User: The target is a DUF3090 family protein from an Actinomycetes bacterium: MSDREIYFQEAERFVAGTVGEPGERAFYLQVRGNKRLLTMSIEKSQVAALAQRVAILIREIRISQPLIAISLQPIDNAPLEAPIDEEFVVGEIGISFDDQKSVIEIELVELTENDAEDPVVVTVALTLGQADSFAKRSNSLVAAGRVACPFCGGPVNKSGHLCPRANGYRR

The starting minibinder is: ERERVEPEVSFKSEDGGIHFDYLFSSPKAFERAFERAKRKMEKRVGKESEDYKRMVRIFSLARIRFLIKLERERQ

Structure prediction before any mutation:
């Protein structure tokens, strides 16, 4: 309807990721769907809060609806997709669930400098399995303080830990 | 000083079929979230439902807590 509201009704991928050295990492969210890739800048604390709330929500849904099916997703350890061109900086976050749709919706609202601006709102609809996978990857990134290596799954410390096929950092 | 990681508004319908969590940082962001929540709830349960009325009450109380928090931070 409006190019200020963007819906990913069947997202192919939704992940948090980082760029940079431990202690100085920039955090991003990426969503791919409908032949579109959208990247948003986000703070570490916002990723942590989002992942925590999603995990809690899933647990509460399973308790209230014990017969609900959750199709577990494969672990997504792939890096962020290039190019990392952020569309906007995330300001506010909403998380909702409606059992008639059986999806978790994550609303990501552009941080604006003043109240007169009309922010972009991105909504990503995830199955419970996709949301679970998102939260697990996000928690891992936040807890470790570093990106997991796509080849071995191990933590990447400072610029000296590179996969041969990844974009390199050097010390 | 510890950072709050709790949502500023959290709502769950009586049967557990509808959940909202919101994190916001300004009065306008709060009002946008409230309007989105009202639209979703009205469509799902109608304005006359007890869940809708309870959601409105929860958001209204959250508004007050949020404004008090902003006032303290200004000082």
């Amino acid at each position: 309807m409006s190019d200020r509201e963007i819906y990913f009704q069947e997202a192919e991928r939704f992940v948090a990721g980082t760029v940079g050295e431990p202690g100085e990492r920039a955090f991003y969210l990426q969503v791919r769907g409908n032949k579109r890739l959208l990247t948003m800048s986000i703070e570490k604390s916002q990723v942590a809060a989002l992942a925590q709330r999603v995990a809690i929500l899933i647990r509460e849904i399973r308790i209230s609806q014990p017969l609900i099916a959750i199709s577990l997703q494969p672990i997504d350890n792939a890096p962020l997709e290039a190019p990392i061109d952020e569309e906007f900086v995330v300001g506010e976050i909403g998380i909702s669930f409606d059992d008639q749709k059986s999806v978790i919706e994550i609303e990501l609202v552009e941080l604006t400098e003043n109240d007169a601006e009309d922010p972009v709102v991105v909504t990503v609809a995830l199955t419970l399995g996709q949301a679970d996978s998102f939260a697990k990857r996000s928690n891992s990134l936040v807890a470790a303080g570093r990106v997991a290596c796509p080849f071995c799954g191990g933590p990447v410390n400072k610029s000296g830990h590179l996969c041969p096929r990844a974009n390199g950092y050097r010390r | 000083e510890r950072e709050r990681v709790e949502p500023e508004v959290s709502f769950k319908s009586e049967d557990g079929g509808i959940h909202f969590d919101y994190l916001f940082s300004s009065p306008k962001a709060f009002e946008r979230a409230f309007e989105r929540a009202k639209r979703k709830m009205e469509k799902r349960v109608g304005k006359e439902s007890e869940d809708y009325k309870r959601m409105v009450r929860i958001f209204s109380l959250a508004r007050i807590r949020f404004l008090i928090k902003l006032e303290r931070e200004r000082q």

Where do they meet?

Model: The binder's second strand pairs with the target strand running from Ile93 to Phe97, beside a target helix bearing Arg53 and Leu57. The binder's first helix presents basic side chains to the target's Glu92, Asp98, Asp99, Glu105 and Glu107. All structures and outcomes here are computed, not measured. Each design makes replacements in the template, the best binder so far, and is compared with it.

User: What do Glu3His and Gly17Ile do? Both are in loops: Glu3 has no lasting contact, while Gly17 forms a backbone hydrogen bond with target Asp99.

Model: Predicted affinity falls sharply. The binder shifts, Ile17 only grazes target Phe97 and Asp99, and binder Arg44 loses target Asp98 and Gln100. His3 stays free, so the branched isoleucine may be straining the loop.

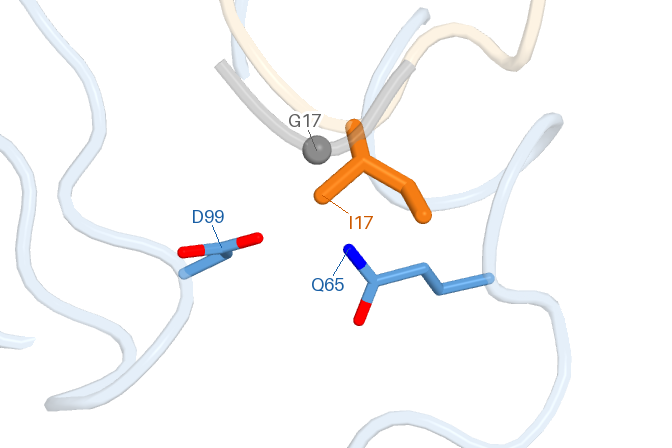
Gly17Ile near target Gln65 and Asp99, with the old side chain gray, the new orange and target residues blue. Throughout, dashed lines are the polar contacts of just the one model drawn; the discussion ignores those that don't recur across predictions.

User: And Gly17Leu with Ile18Val, where Ile18 brushes target Phe97?

Model: This design is less likely to bind, by the model. Leu17 packs against target Ile61 and Phe97, its backbone bond moving to Phe97, while Val18 skims the target strand. Binder Arg44 leaves target Gln100, so the rearrangement may cost more than it adds.

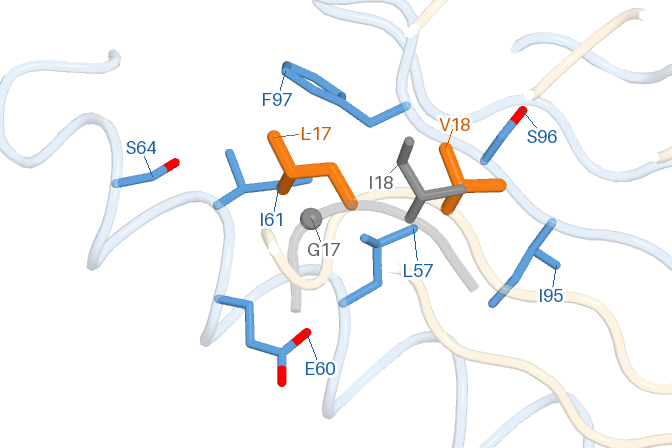
Gly17Leu and Ile18Val near target Ile61, Ser96 and Phe97, with the old binder laid onto the new pose.

User: What about Gly17Ala with Phe20Thr? Phe20, on the pairing strand, rests on target Ser96.

Model: Predicted affinity falls. Thr20 still touches Ser96, and Ala17 lies against target Asp99 without the backbone bond. That loss or threonine's smaller surface could be responsible.

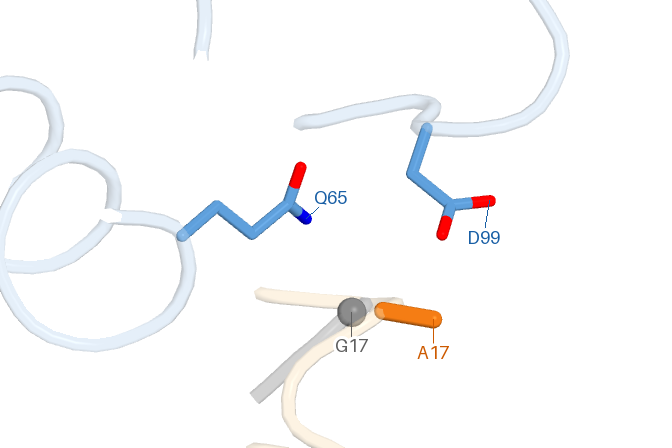
Gly17Ala beside target Gln65 and Asp99.

User: How do His19Leu and Arg36Tyr fare? His19 contacts target Leu57 and pairs backbones with Phe97; helical Arg36 forms salt bridges with target Glu92 and Glu107.

Model: The model finds binding far less likely and cannot place the binder reliably. Removing a positive charge from an acidic patch is a plausible cause, though Leu19 may contribute.

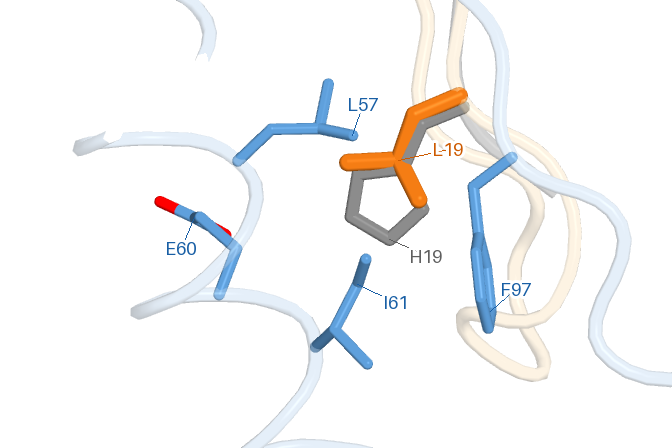
His19Leu with target Leu57, Glu60, Ile61 and Phe97.

User: And Tyr22Met with Arg44His? Tyr22 covers target Gly94, while Arg44 bridges to target Asp98 and Asp99 and leans on Gln100.

Model: Predicted affinity drops steeply, with no dependable pose. Histidine, shorter and mostly neutral, probably cannot sustain those salt bridges, but losing the ring over Gly94 may also matter.

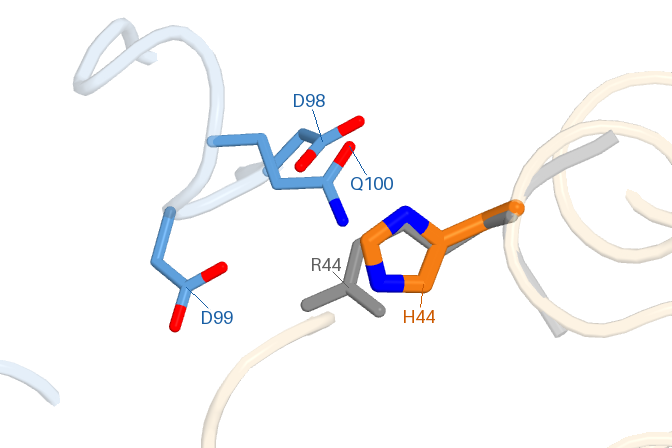
Arg44His with target Asp98, Asp99 and Gln100.

User: What of Ser10Asp and Leu23Lys? Ser10 grazes target Arg53; Leu23 packs against target Ile93 and pairs with its backbone.

Model: Predicted affinity holds steady. Asp10 has no stable partner, and Lys23 lies against the like-charged Arg53. New contacts, including a hydrogen bond from binder Ser25 to target Glu92, may compensate.

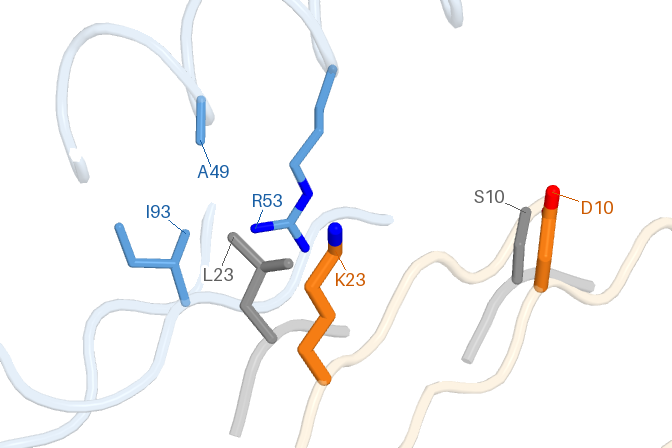
Leu23Lys and Ser10Asp near target Ala49, Arg53 and Ile93.

User: Suppose His19Val, at the contact with target Leu57 and Phe97, accompanies Arg44His, at the target's aspartate pair?

Model: Binding becomes much less likely in the model, and the pose is uncertain. Both designs with His44 behave this way, which implicates the lost arginine without clearing Val19.

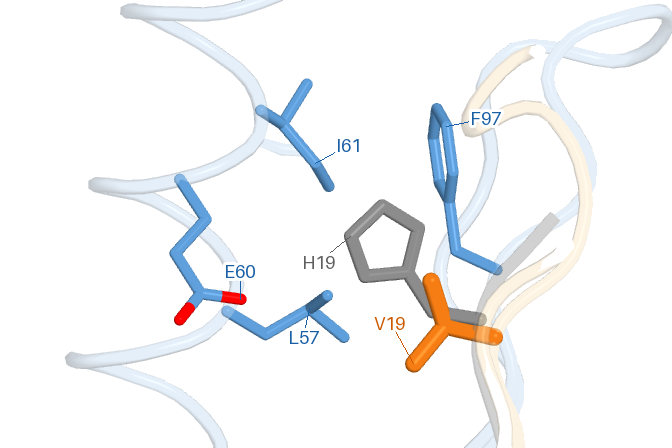
His19Val with target Leu57, Glu60, Ile61 and Phe97.

User: And Lys12His with Arg36Trp? Lys12 lightly touches target Glu60, and Arg36 bridges target Glu92 and Glu107.

Model: There is a large fall in predicted affinity, and no trustworthy placement. As with tyrosine, a neutral ring probably suits these glutamates poorly, although neither is tested alone.

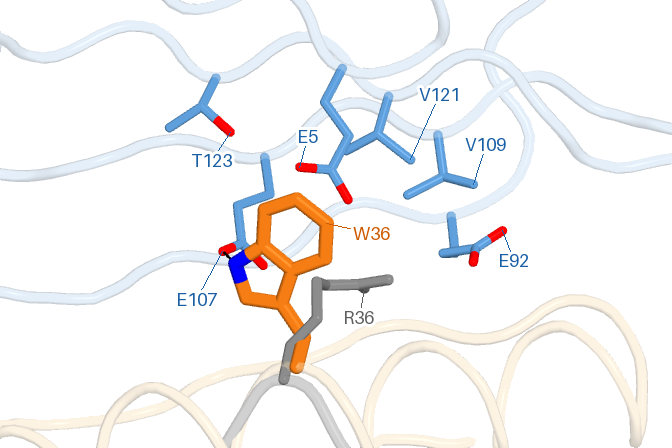
Arg36Trp among target Glu5, Glu92, Glu107 and Val109.

User: What happens with His19Gln and Lys43Glu? His19 lies on target Leu57 and Phe97, while helical Lys43 has no regular partner.

Model: Predicted affinity rises, and this becomes the template. Gln19 keeps the Leu57 contact and backbone bond to Phe97; binder Glu43 remains free. Flexible, polar glutamine may fit this edge better, but the contacts do not explain the gain.

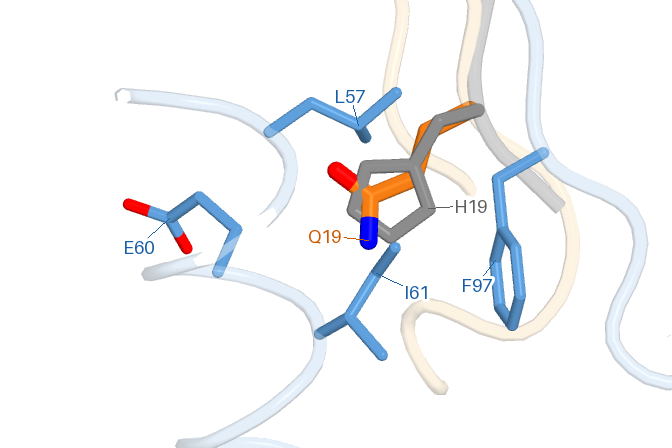
His19Gln with target Leu57, Glu60, Ile61 and Phe97.

User: And Phe20Leu with Phe24Ile? These strand residues rest on target Ser96 and brush target Glu92, respectively.

Model: The design is more likely to bind, by the model, so both replacements carry forward. Their partners stay the same, while binder Lys40 loses its hydrogen bond to Ser96. Smaller hydrophobic side chains might let the strand settle better.

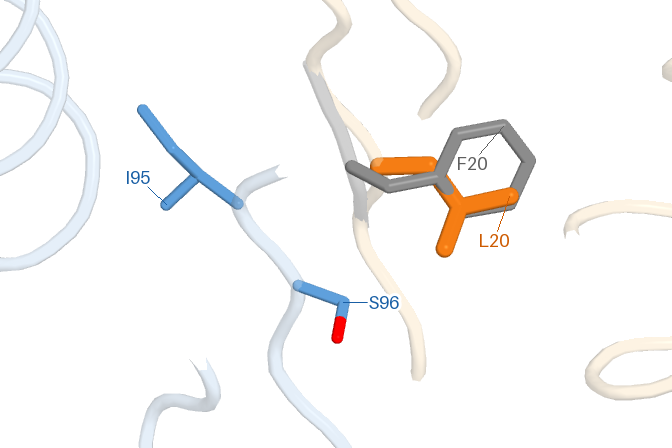
Phe20Leu beside target Ile95 and Ser96.

User: How about Gly17Val and Arg44Gln, where both old residues hold target Asp99?

Model: Predicted affinity plunges, leaving no reliable pose. Glutamine cannot form salt bridges, and valine branches near the backbone as isoleucine does, so either could unsettle this end of the interface.

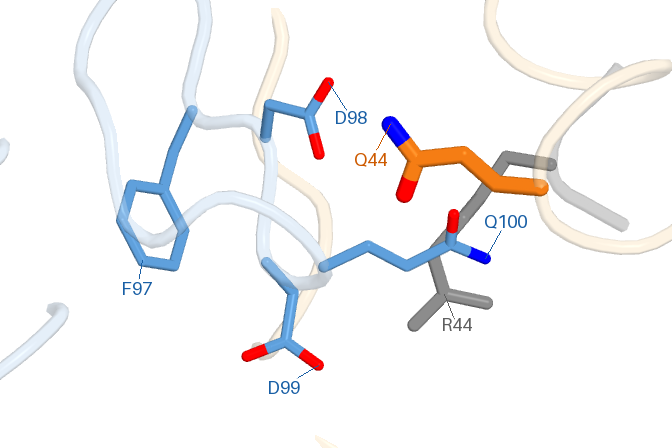
Arg44Gln with target Phe97, Asp98, Asp99 and Gln100.

User: What about Pro7Met and Asp21Thr? Pro7 touches target Arg53; Asp21 forms a salt bridge with it and pairs backbones with target Ile95.

Model: Predicted affinity rises, making this the template. Met7 has no steady contact, while Thr21 keeps the backbone bond and packs against Arg53 and Ile95. Binder Arg4 gains a salt bridge to target Glu43, and binder Val5 meets target Gln46. Threonine's preference for strands may help, as may a repositioned N-terminus.

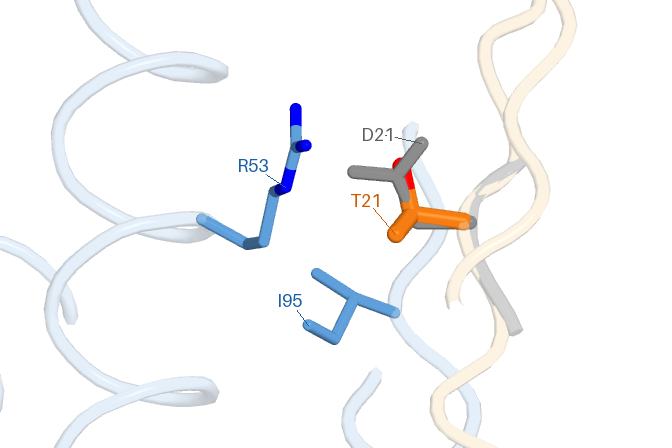
Asp21Thr beside target Arg53 and Ile95.

User: And Glu3Lys with Thr21Tyr? Glu3 skims target Ser45, and Thr21 sits on target Arg53 and Ile95.

Model: The model rates binding about equally likely, so the template stays. Tyr21 preserves threonine's contacts, Lys3 is free, and binder Arg4 loses target Glu43 and Gln46. Position 21 apparently has room for a ring.

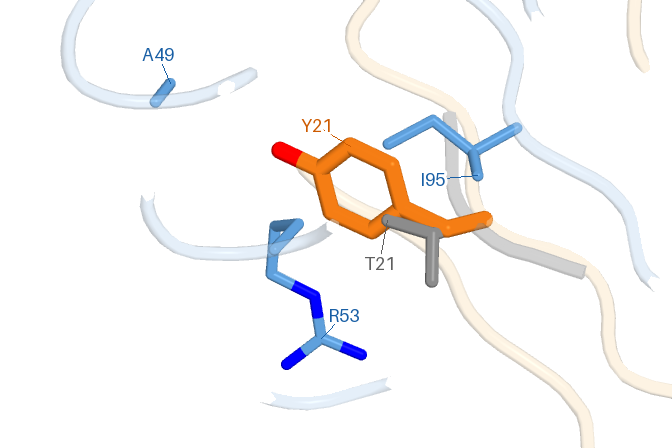
Thr21Tyr near target Ala49, Arg53 and Ile95.

User: What do Gly16Lys and Lys40Asn do? Gly16 grazes target Ser64 and Phe97; Lys40 rests on target Ser96 and bridges to Glu105 and Glu107.

Model: They lower predicted affinity. Lys16 just brushes target Asp99, Asn40 scarcely reaches Glu107, and binder Arg44 loses Asp99 and Gln100. The missing salt bridges are a likely reason.

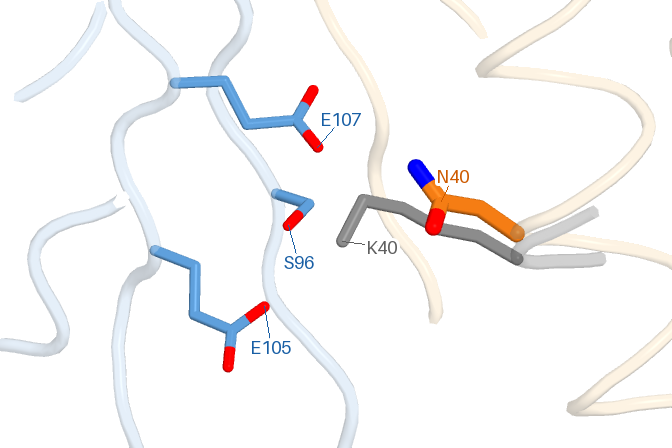
Lys40Asn with target Ser96, Glu105 and Glu107.

User: And Gly16Glu, by target Ser64 and Phe97, with Leu20Tyr, over target Ser96?

Model: Binding is less likely, by the model. Tyr20 keeps the Ser96 contact, which binder Lys40 loses. Glu16 finds no partner, and binder Lys12 loses a salt bridge the template makes with target Glu60. Replacing the flexible glycine may disturb the loop.

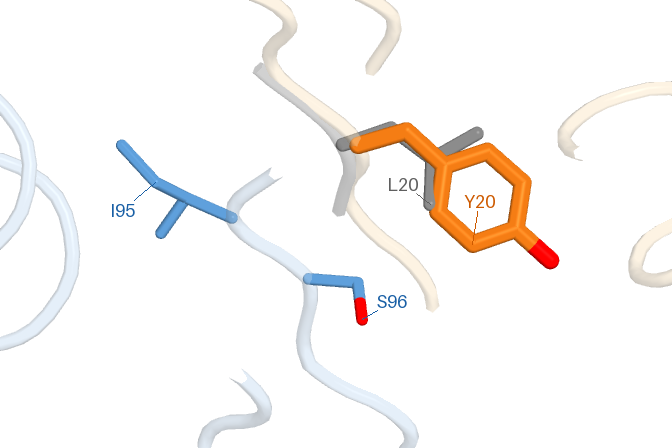
Leu20Tyr beside target Ile95 and Ser96.

User: What of Lys12Arg and Gly17Phe, at that Glu60 bridge and the backbone bond to target Asp99?

Model: Predicted affinity is essentially unchanged. Both interactions survive, and Phe17 also packs against Asp99. Glycine therefore seems dispensable here, perhaps provided the backbone bond remains.

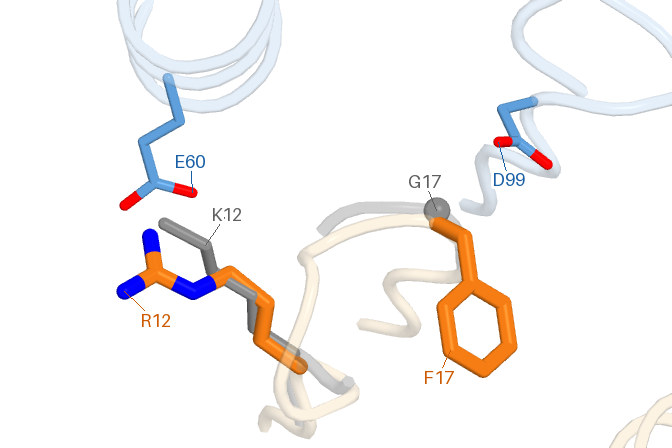
Gly17Phe and Lys12Arg with target Glu60 and Asp99.

User: And Leu20Tyr, over target Ser96, with Leu70Lys? Leu70, in the second helix, makes no sustained contact.

Model: Predicted affinity stays level. Tyr20 still covers Ser96, and Lys70 is free. Binder Lys40 loses target Glu105 but gains a hydrogen bond to Ser96. Tyrosine seems tolerated, pointing to Gly16Glu as the likelier cause of the earlier fall.

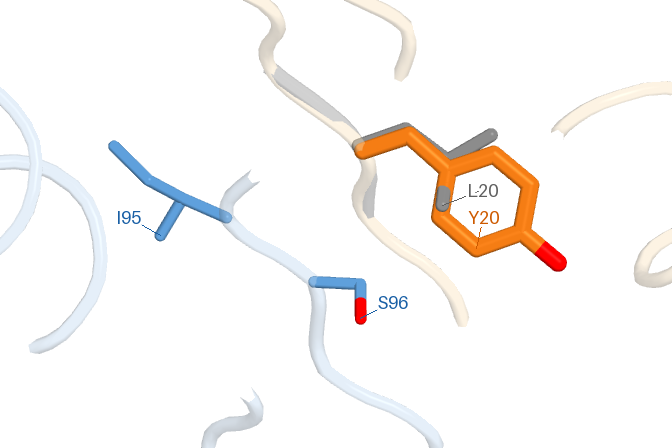
Leu20Tyr with target Ile95 and Ser96.

User: How do Ala29Ile and Lys40Tyr fare? Ala29 sits against target Glu92, while Lys40 contacts target Ser96, Glu105 and Glu107.

Model: Predicted affinity falls a long way. Ile29 packs against target Gly91 and Glu92. Tyr40 touches Ser96 but forms no salt bridges, and binder Arg44 loses target Asp99. As with Asn40, lost charge is a likely cause, though Ile29's bulk may add to it.

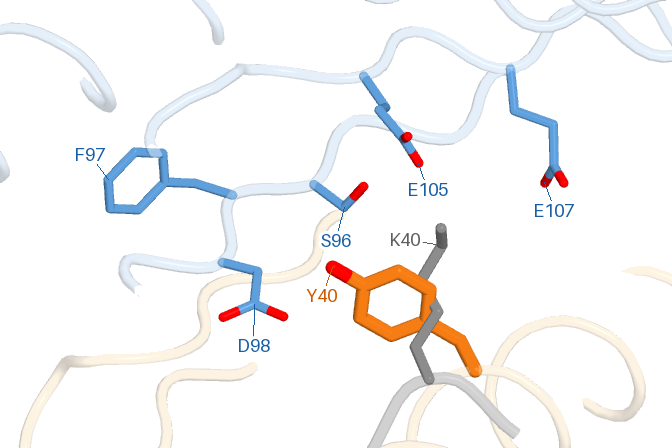
Lys40Tyr near target Ser96, Asp98, Glu105 and Glu107.

User: Which design is best overall?

Model: The template with Pro7Met, His19Gln, Phe20Leu, Asp21Thr, Phe24Ile and Lys43Glu has a confidently modelled interface and far higher predicted affinity than the start: ERERVEMEVSFKSEDGGIQLTYLISSPKAFERAFERAKRKMEERVGKESEDYKRMVRIFSLARIRFLIKLERERQ

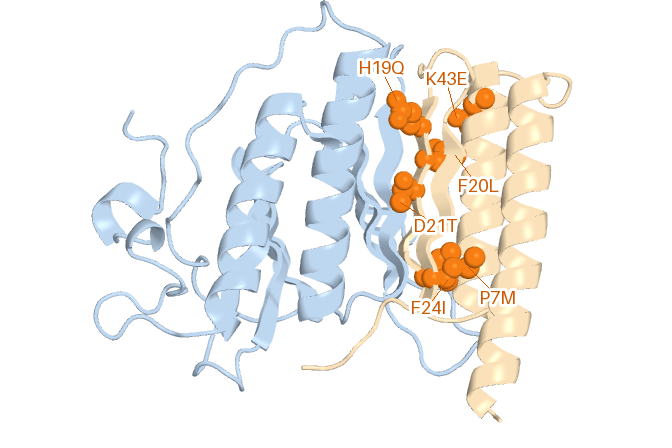
The final complex, target pale blue and binder pale orange, with changed side chains as orange spheres.

User: What does this target want from a binder?

Model: The predictions favor a strand whose positions 19, 21 and 23 pair with target Phe97, Ile95 and Ile93. Glutamine suits 19, while leucine or tyrosine fits at 20 and threonine or tyrosine at 21. They also favor long, positive side chains along the helix: Arg36 toward target Glu5 and Glu107, Lys40 toward Glu105 and Glu107, and Arg44 toward Asp98 and Asp99.

Because replacements come in pairs, individual effects remain inferences. Still, the model argues against neutral residues at binder positions 36, 40 and 44, charged ones in place of Gly16, and changes at 17 that break its backbone bond to target Asp99.